The starting design was a nanobody of 121 residues, modelled against the ribonuclease VapC from Cytophagia, or possibly one domain of that protein. All structures and binding outcomes described here are computational predictions, and none was measured. Residues are numbered sequentially along each chain, not by an antibody numbering scheme.

Target sequence: MKYRLYDTSAWIDFRKNVASALTNQLDEDLLDNLVCICPVIIQEVLQGIREDADFEALKEDFKALKILQLEATEVAVAAAQLYRQLRKKGVTIRKPNDCLIAAYALHFDVELCHNDVDFDQIAAHTDLKIWKPAL

Starting nanobody: QVQLQESGGGLVQAGGSLRLSCAASGRTFRSYAMGWFRQAPGTEREFVAAIIWINGDTYYADSVKGRFTISIDKAKNTVYLQMNSLKPEDTAVYYCAARDLFSRDSSVIYWGQGTQVTVSS

Predicted structure:
């Protein structure tokens, strides 16, 4: 069984009840206990929550998921090397955390579910596995 | 929408046992925190026990710890409350409750209709 890593925008859309192929897949994977998350995504989702009660509830809900853990300095170096490798190939990743998220997905060999073109660019030059919606 | 149906209540002598069942139906069973609350006449509804569907973590009120056990049967979409060493003060209507995980509205709780448990001395 393979876990899938959902990027920050997928979580935001899911919480807003936005219907899409991405949020439908997240709903299915939650039912099947196939969802993982990494610390940077937890931070990006939680920092956007205004109400304290909603923040605490979501924080506790994230504890029910498989949390991908790496030593923080090691993943920071891996993300920086990924960014540098892409720049040498003429690709500039605009969001600093996208390389960090990609480093988690690469290390654990999990599919990344997203709707951000930056991840498609990373996948074109790496072994990053990108989820594709079923036709 | 989640629908909850309790069963297993009844009359039992002090020191006895009962097992409550709550069958859940609806779109998202595996993402729920599910549990039991109880209410005696003239009191507020109180927490008894809860289980997190997707990882199995359990929580108990101090008054029932060691006597009650919450569990799930994922194949039947059912949560159970095994109540042992029952005391007259356990007499109440027991309600099954569910909260959808990762819901924007964390205050939404789905309730069953309740099942009466009566413990005679």
């Amino acid at each position: 069984m393979k876990y899938r890593l959902y990027d920050t925008s997928a979580w935001i859309d899911f919480r807003k009840n936005v219907a899409s192929a991405l949020t439908n897949q997240l709903d299915e994977d939650l039912l099947d206990n196939l969802v993982c998350i990494c610390p940077v995504i937890i931070q990006e989702v939680l920092q956007g929550i205004r109400e304290d009660a909603d923040f605490e509830a979501l924080k506790e809900d994230f504890k029910a998921l498989k949390i991908l853990q790496l030593e923080a300095t090691e993943v920071a170096v891996a993300a920086a090397q990924l960014y540098r490798q892409l720049r040498k190939k003429g690709v500039t990743i605009r969001k600093p955390n996208d390389c960090l998220i990609a480093a988690y997905a690469l290390h654990f060999d999990v599919e990344l579910c997203h709707n951000d073109v930056d991840f498609d660019q990373i996948a074109a030059h790496t072994d990053l596995k990108i989820w594709k919606p079923a036709l | 929408q989640v629908q909850l149906q309790e069963s297993g209540g009844g009359l039992v002598q002090a020191g006895g046992s009962l097992r409550l069942s709550c069958a859940a139906s609806g779109r998202t069973f595996r993402s729920y925190a599910m549990g039991w609350f109880r209410q005696a006449p003239g009191t507020e509804r109180e927490f008894v026990a809860a289980i997190i569907w997707i990882n199995g973590d359990t929580y108990y009120a101090d008054s029932v710890k060691g006597r009650f056990t919450i569990s799930i049967d994922k194949a039947k979409n059912t949560v159970y409350l095994q109540m042992n060493s029952l005391k007259p003060e356990d007499t109440a209507v027991y309600y099954c409750a569910a909260r959808d995980l990762f819901s924007r509205d964390s205050s939404v709780i789905y309730w069953g209709q309740g099942t009466q448990v009566t413990v005679s001395s």

The nanobody lay against a largely helical surface, mainly through CDR3. Its Phe102 packed among target residues Trp11, Leu30, Leu58, Asp61, Phe62 and Leu65, and made a backbone hydrogen bond to Asp61. That aspartate also formed a salt bridge with binder Arg99 and touched binder Leu101. Farther along CDR3, Arg104 rested on target Arg15, and Ser106 hydrogen-bonded to target Asp54. In CDR2, Ile54 packed on target Ala64 and made a backbone hydrogen bond to target Asn33, while Arg30 of CDR1 leaned on target Leu31. Each mutant was built from the best design so far, the incumbent, and compared with it.

The first swap, N55V in CDR2, was disfavored by the calculation. Binder Asn55 had only grazed target Ala64, and the valine mutant could not be placed reliably on the target. So light a contact does not explain the loss, although a β-branched residue may suit the loop less well than asparagine.

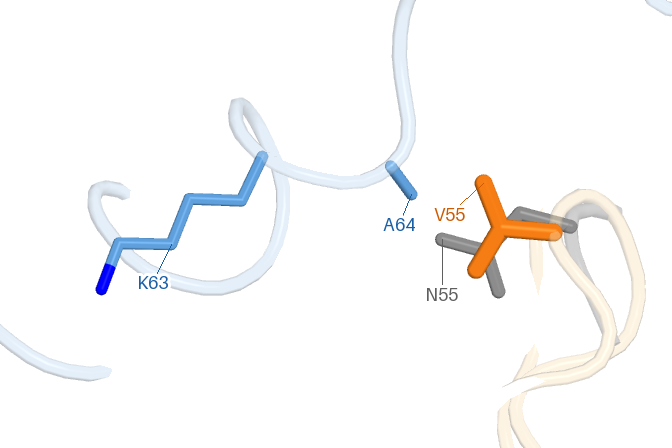
N55V is overlaid on the earlier pose near target Lys63 and Ala64, with the old side chain gray, the new one orange and target residues blue. Each close-up shows one of several predicted models, with close polar atoms joined by dashes; the description keeps to bonds found in a majority of the models.

With F102L in CDR3, predicted affinity was lower. The phenylalanine had sat in the hydrophobic pocket lined by target Trp11, Leu30, Leu58, Phe62 and Leu65, whereas the mutant had no dependable pose. Leucine is also nonpolar, but it is smaller and lacks a flat ring, so it probably filled this space less well.

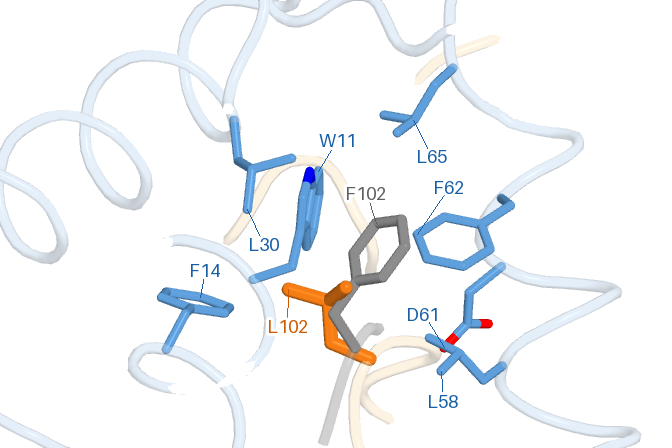
F102L is overlaid on the earlier pose among target Trp11, Leu30, Leu58 and Phe62.

The double mutant R27S/F102Y underperformed in silico. Binder Arg27, in CDR1, had made no lasting target contact, while tyrosine added a hydroxyl to the ring that occupied the pocket. The mutant's placement was uncertain, and this comparison could not separate the two swaps. The starting design remained the incumbent.

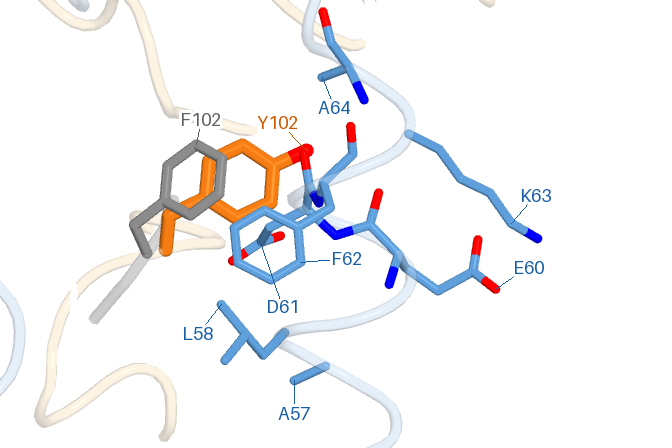
F102Y is overlaid on the earlier pose near target Leu58, Asp61 and Phe62.

T28R, in CDR1, was computed to be favorable. Binder Thr28 had hardly reached target Asp27, but the longer, positively charged arginine formed a salt bridge with it, a likely source of the gain. Elsewhere, binder Phe102 picked up packing on target Phe14, and binder Ser106 lost its hydrogen bond to target Asp54. This mutant became the incumbent.

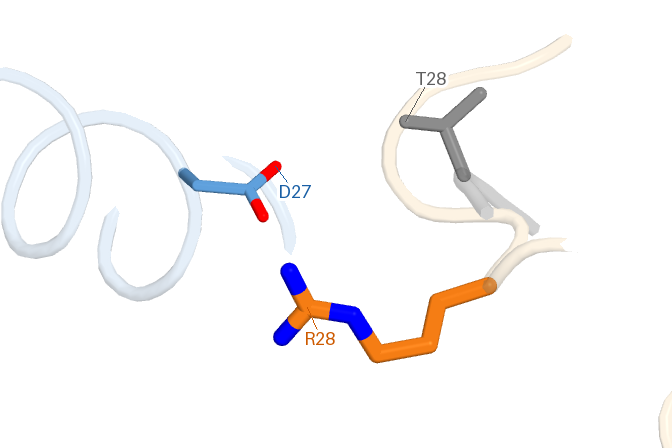
T28R is shown beside target Asp27, with the old binder overlaid on the new pose.

For F102H, the predicted effect was strongly negative. In the incumbent, Phe102 combined its pocket contacts with backbone hydrogen bonds to target Arg15 and Asp61; with histidine, no reliable arrangement emerged. Imidazole is flat and aromatic but smaller and more polar, and its nitrogens would probably find few partners among nonpolar side chains.

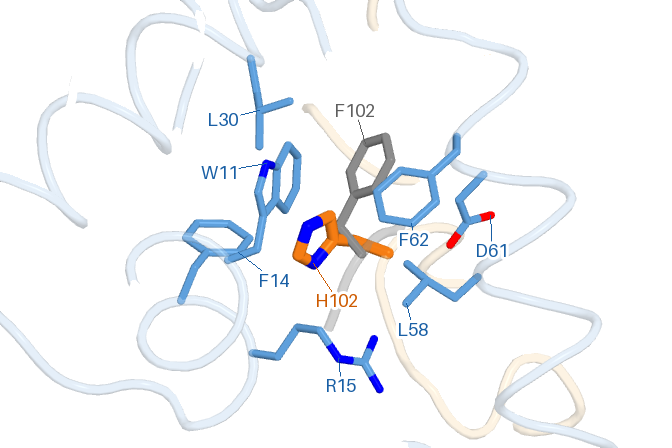
F102H is overlaid on the earlier pose among target Trp11, Phe14, Leu30 and Phe62.

F102Y, now made alone, was heavily disfavored by the calculation. A single added hydroxyl turned a well-seated ring into a complex too uncertain to interpret. The pocket may have lacked room for that group, or a hydrogen-bonding partner to repay the cost of removing it from water.

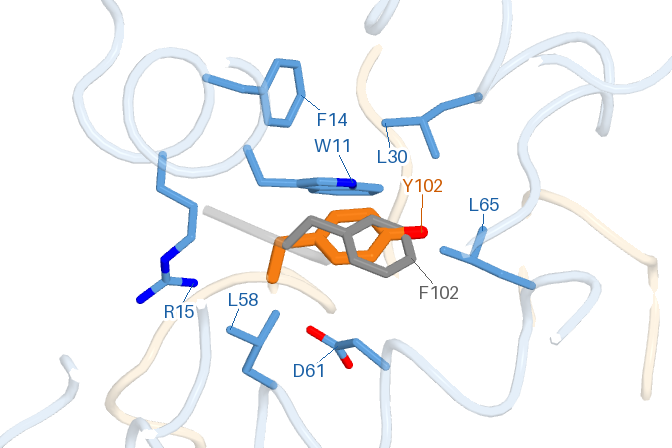
F102Y is overlaid on the earlier pose among target Trp11, Phe14, Leu30 and Leu65.

Predicted affinity was far lower for R28Q/F102Y. Glutamine removed the charge with which binder Arg28 had paired with target Asp27, and the mutant found no clear pose. Since F102Y alone had already caused a large drop, the result said little about glutamine except that it offered no rescue.

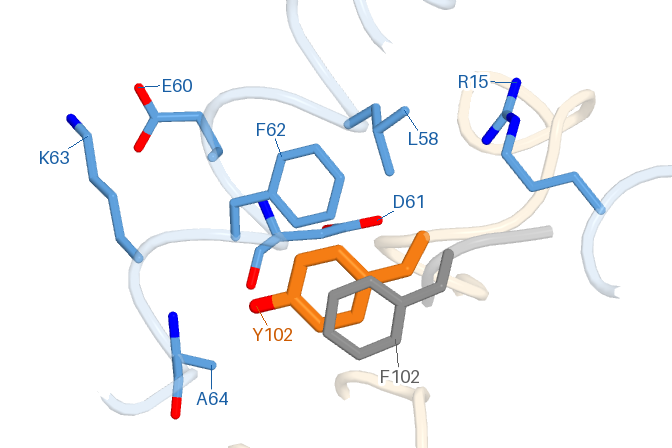
F102Y is overlaid on the earlier pose near target Arg15, Leu58, Asp61 and Phe62.

The CDR2 swap I54S underperformed by a wide margin in silico. Binder Ile54 had packed against target Asn33, and with serine the model could no longer position the nanobody with confidence. A small polar side chain presumably could not supply the isoleucine's bulk and nonpolar surface at this part of the site.

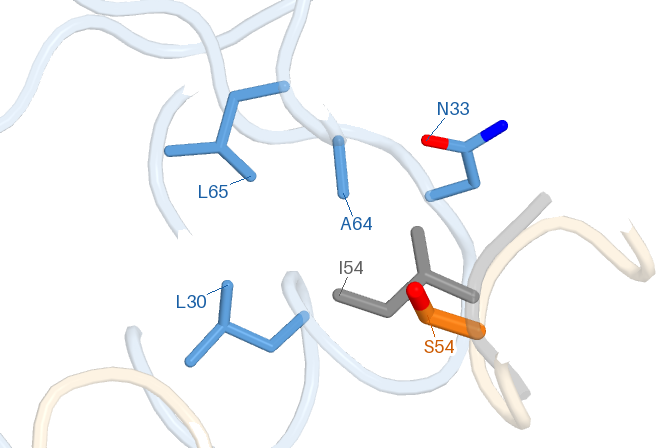
I54S is overlaid on the earlier pose near target Leu30, Asn33, Ala64 and Leu65.

R99L, in CDR3, was computed to be highly unfavorable. Binder Arg99 had formed the salt bridge to target Asp61, which leucine cannot make, and the mutant's pose was unreliable. A carboxylate covered by a binder generally needs a polar or charged partner, so this one may have been left poorly compensated.

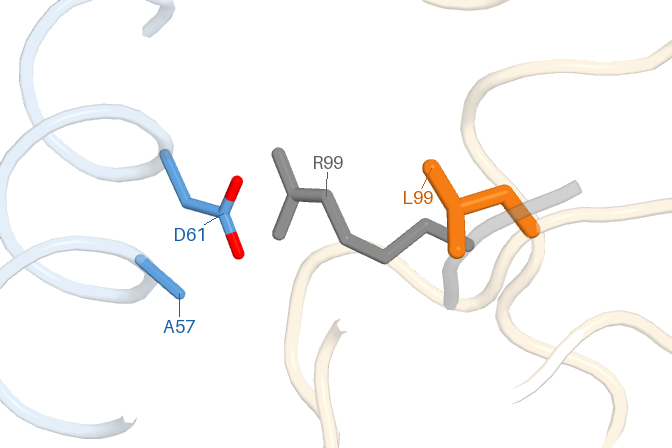
R99L is shown with target Ala57 and Asp61.

The calculation strongly disfavored N55D. Binder Asn55 had merely brushed target Asn33 and Ala64, yet an aspartate of almost the same shape left the binding mode unresolved. Again the contacts gave no explanation. Together with the valine result, this suggested that the neutral amide mattered, perhaps to the structure of CDR2.

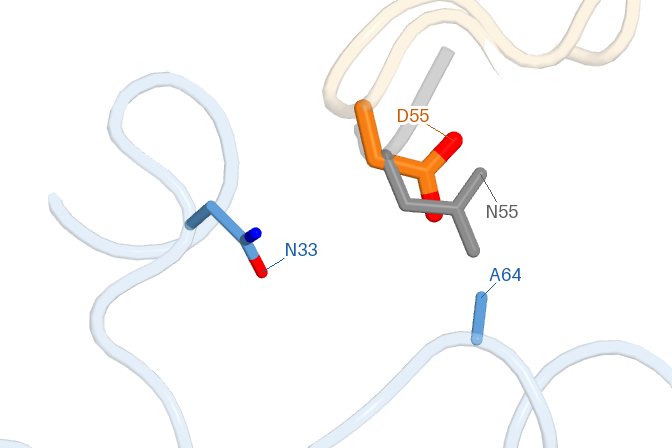
N55D is overlaid on the earlier pose near target Asn33 and Ala64.

R99N/F102P had a large negative predicted effect. Asparagine removed the charge facing target Asp61, while proline removed both the pocket-filling ring and the backbone NH at binder position 102. No trustworthy pose remained, and either swap could have been responsible.

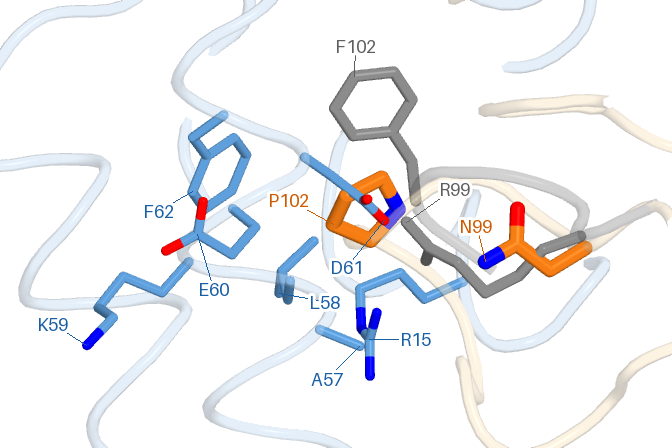
R99N/F102P is overlaid on the earlier pose near target Arg15, Leu58, Asp61 and Phe62.

With R99I/F102Y, predicted affinity was much lower. The mutant, which could not be placed with any certainty, put a hydrocarbon where arginine had paired with target Asp61 and again added a hydroxyl to the pocket ring. The isoleucine's own share could not be isolated. The T28R design was still the incumbent.

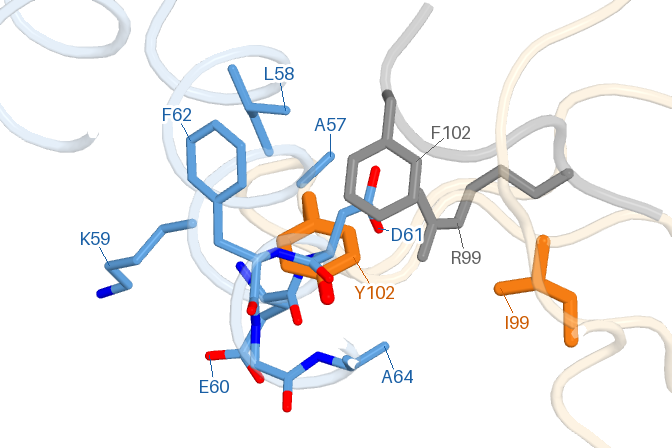
R99I/F102Y is overlaid on the earlier pose near target Ala57, Leu58, Asp61 and Phe62.

The pair F29S/S106P outperformed the incumbent in silico. In CDR1, Phe29 had made no consistent target contact, whereas Ser29 hydrogen-bonded to target Asp27. In CDR3, Ser106 had only skimmed the helix carrying target Asp54 and Ala57, whereas Pro106 packed on both residues and may also have stiffened the loop. Binder Arg104 gained packing on target Lys16, and binder Phe102 lost its contact with target Phe14. Neither swap could be credited alone, and both were carried forward.

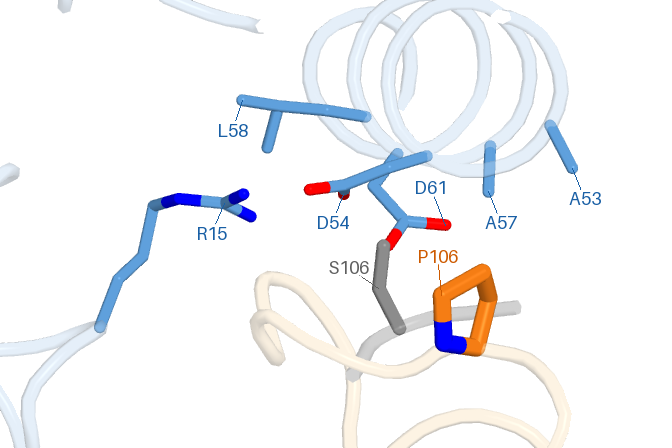
S106P is shown with target Ala53, Asp54, Ala57 and Leu58.

R28T/F102L was computed to be very unfavorable, and its pose was indeterminate. By then binder Arg28 had lost its salt bridge and only grazed target Leu31, while Phe102 still filled the pocket. Leucine at 102 had been disfavored on its own, making it the likelier cause, although the return to threonine may have contributed.

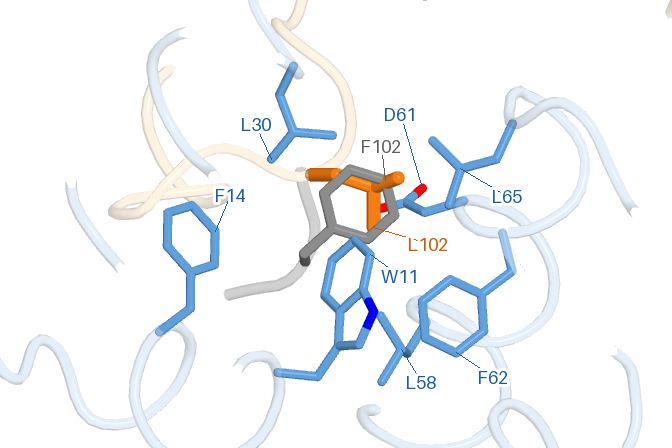
F102L is shown among target Trp11, Leu30, Leu58, Phe62 and Leu65.

For F102W/S103N, both in CDR3, the predicted effect was negative. The mutant did keep a defined pose. Trp102 retained most pocket contacts and reached target Phe14, but lost the packing on Leu58 and the backbone hydrogen bond to Asp61. Binder Asn103 packed against target Asp54 and hydrogen-bonded to it, giving up the backbone bond that serine had made to target Arg15.

Around these swaps, binder Arg104 shifted from packing on target Arg15 to contacts with Phe14 and Asn17. Binder Arg30 came away from target Phe14, and binder Ile54 from target Asn33. The larger ring may have displaced the loops, but the asparagine could also have done so, and the new contacts evidently did not offset the losses.

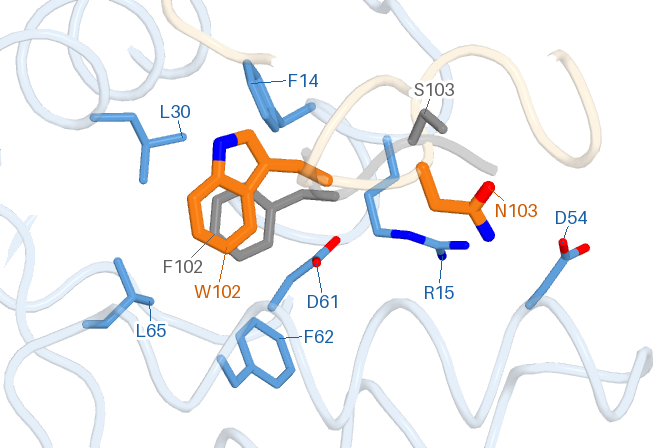
F102W/S103N is shown with target Phe14, Arg15, Asp54, Asp61 and Phe62.

D100E, in CDR3, was favored by the calculation. Neither the aspartate nor the glutamate made a persistent target contact, so the interface did not account for the gain. The extra methylene preserved the charge and may have suited the loop's own structure better. This mutant became the incumbent.

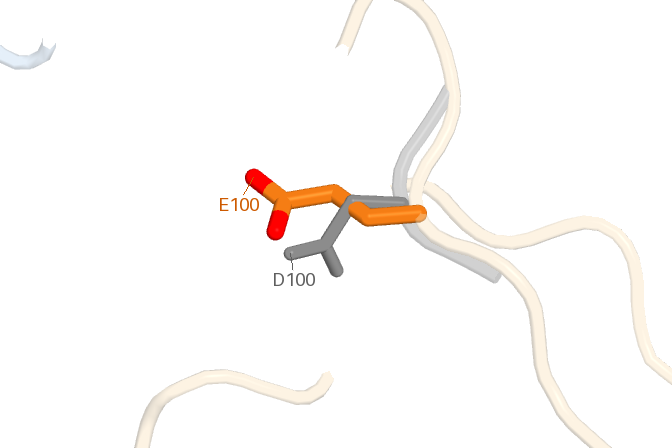
D100E is shown with no target residue close enough to be drawn.

Predicted affinity was lower for S103G. Glycine kept the backbone hydrogen bond that binder Ser103 had made to target Arg15, but neighboring Arg104 no longer packed on target Lys16. Removing the side chain may have loosened this stretch of CDR3. The swap was not kept.

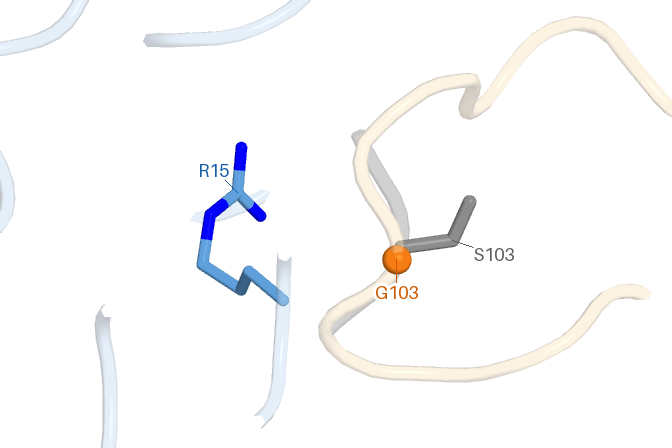
S103G is shown beside target Arg15.

The best design overall therefore carried T28R/F29S/D100E/S106P. It far outperformed the starting nanobody in silico, although its interface was predicted with only moderate confidence. In this model the salt bridge to target Asp27 came from binder Arg30, and neither Arg28 nor Ser29 was among the main contacts.

Final nanobody: QVQLQESGGGLVQAGGSLRLSCAASGRRSRSYAMGWFRQAPGTEREFVAAIIWINGDTYYADSVKGRFTISIDKAKNTVYLQMNSLKPEDTAVYYCAARELFSRDPSVIYWGQGTQVTVSS

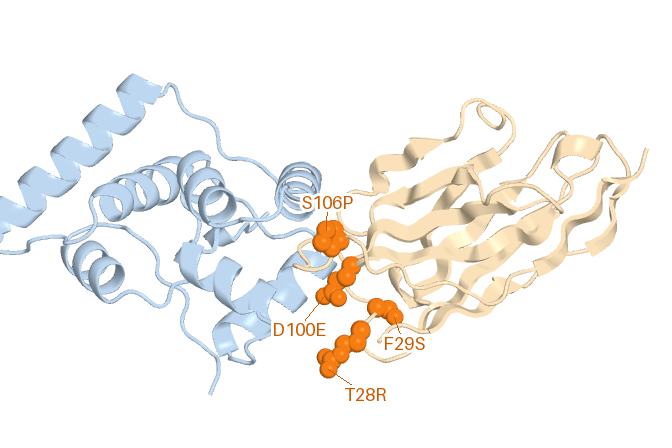
The final complex is shown with the target pale blue, the binder pale orange and the side chains that differ from the start as orange spheres.

Against this target, the predictions favored an interface centered on phenylalanine at binder position 102, with its ring among target Trp11, Leu30, Leu58, Phe62 and Leu65 and backbone hydrogen bonds to Arg15 and Asp61. Beside it, they favored arginine at 99 to pair with target Asp61, and a bulky nonpolar isoleucine at 54 against target Asn33 and Ala64. Binder Leu101 and Arg104 added packing but were never varied.

Gains were predicted around this core. Target Asp27 appeared to welcome a positive charge or hydrogen-bond donor from CDR1, although its partner changed between designs. Proline at binder position 106, tested only together with Ser29, fitted against target Asp54 and Ala57, and glutamate was preferred at 100 without touching the target.

The predictions argued against smaller or more polar replacements for binder Phe102, and tryptophan brought no benefit in the one pairing tried. They also advised against removing the charge at 99, shrinking Ile54 to serine, placing glycine at 103, or exchanging Asn55 for valine or aspartate, however light its contact appeared.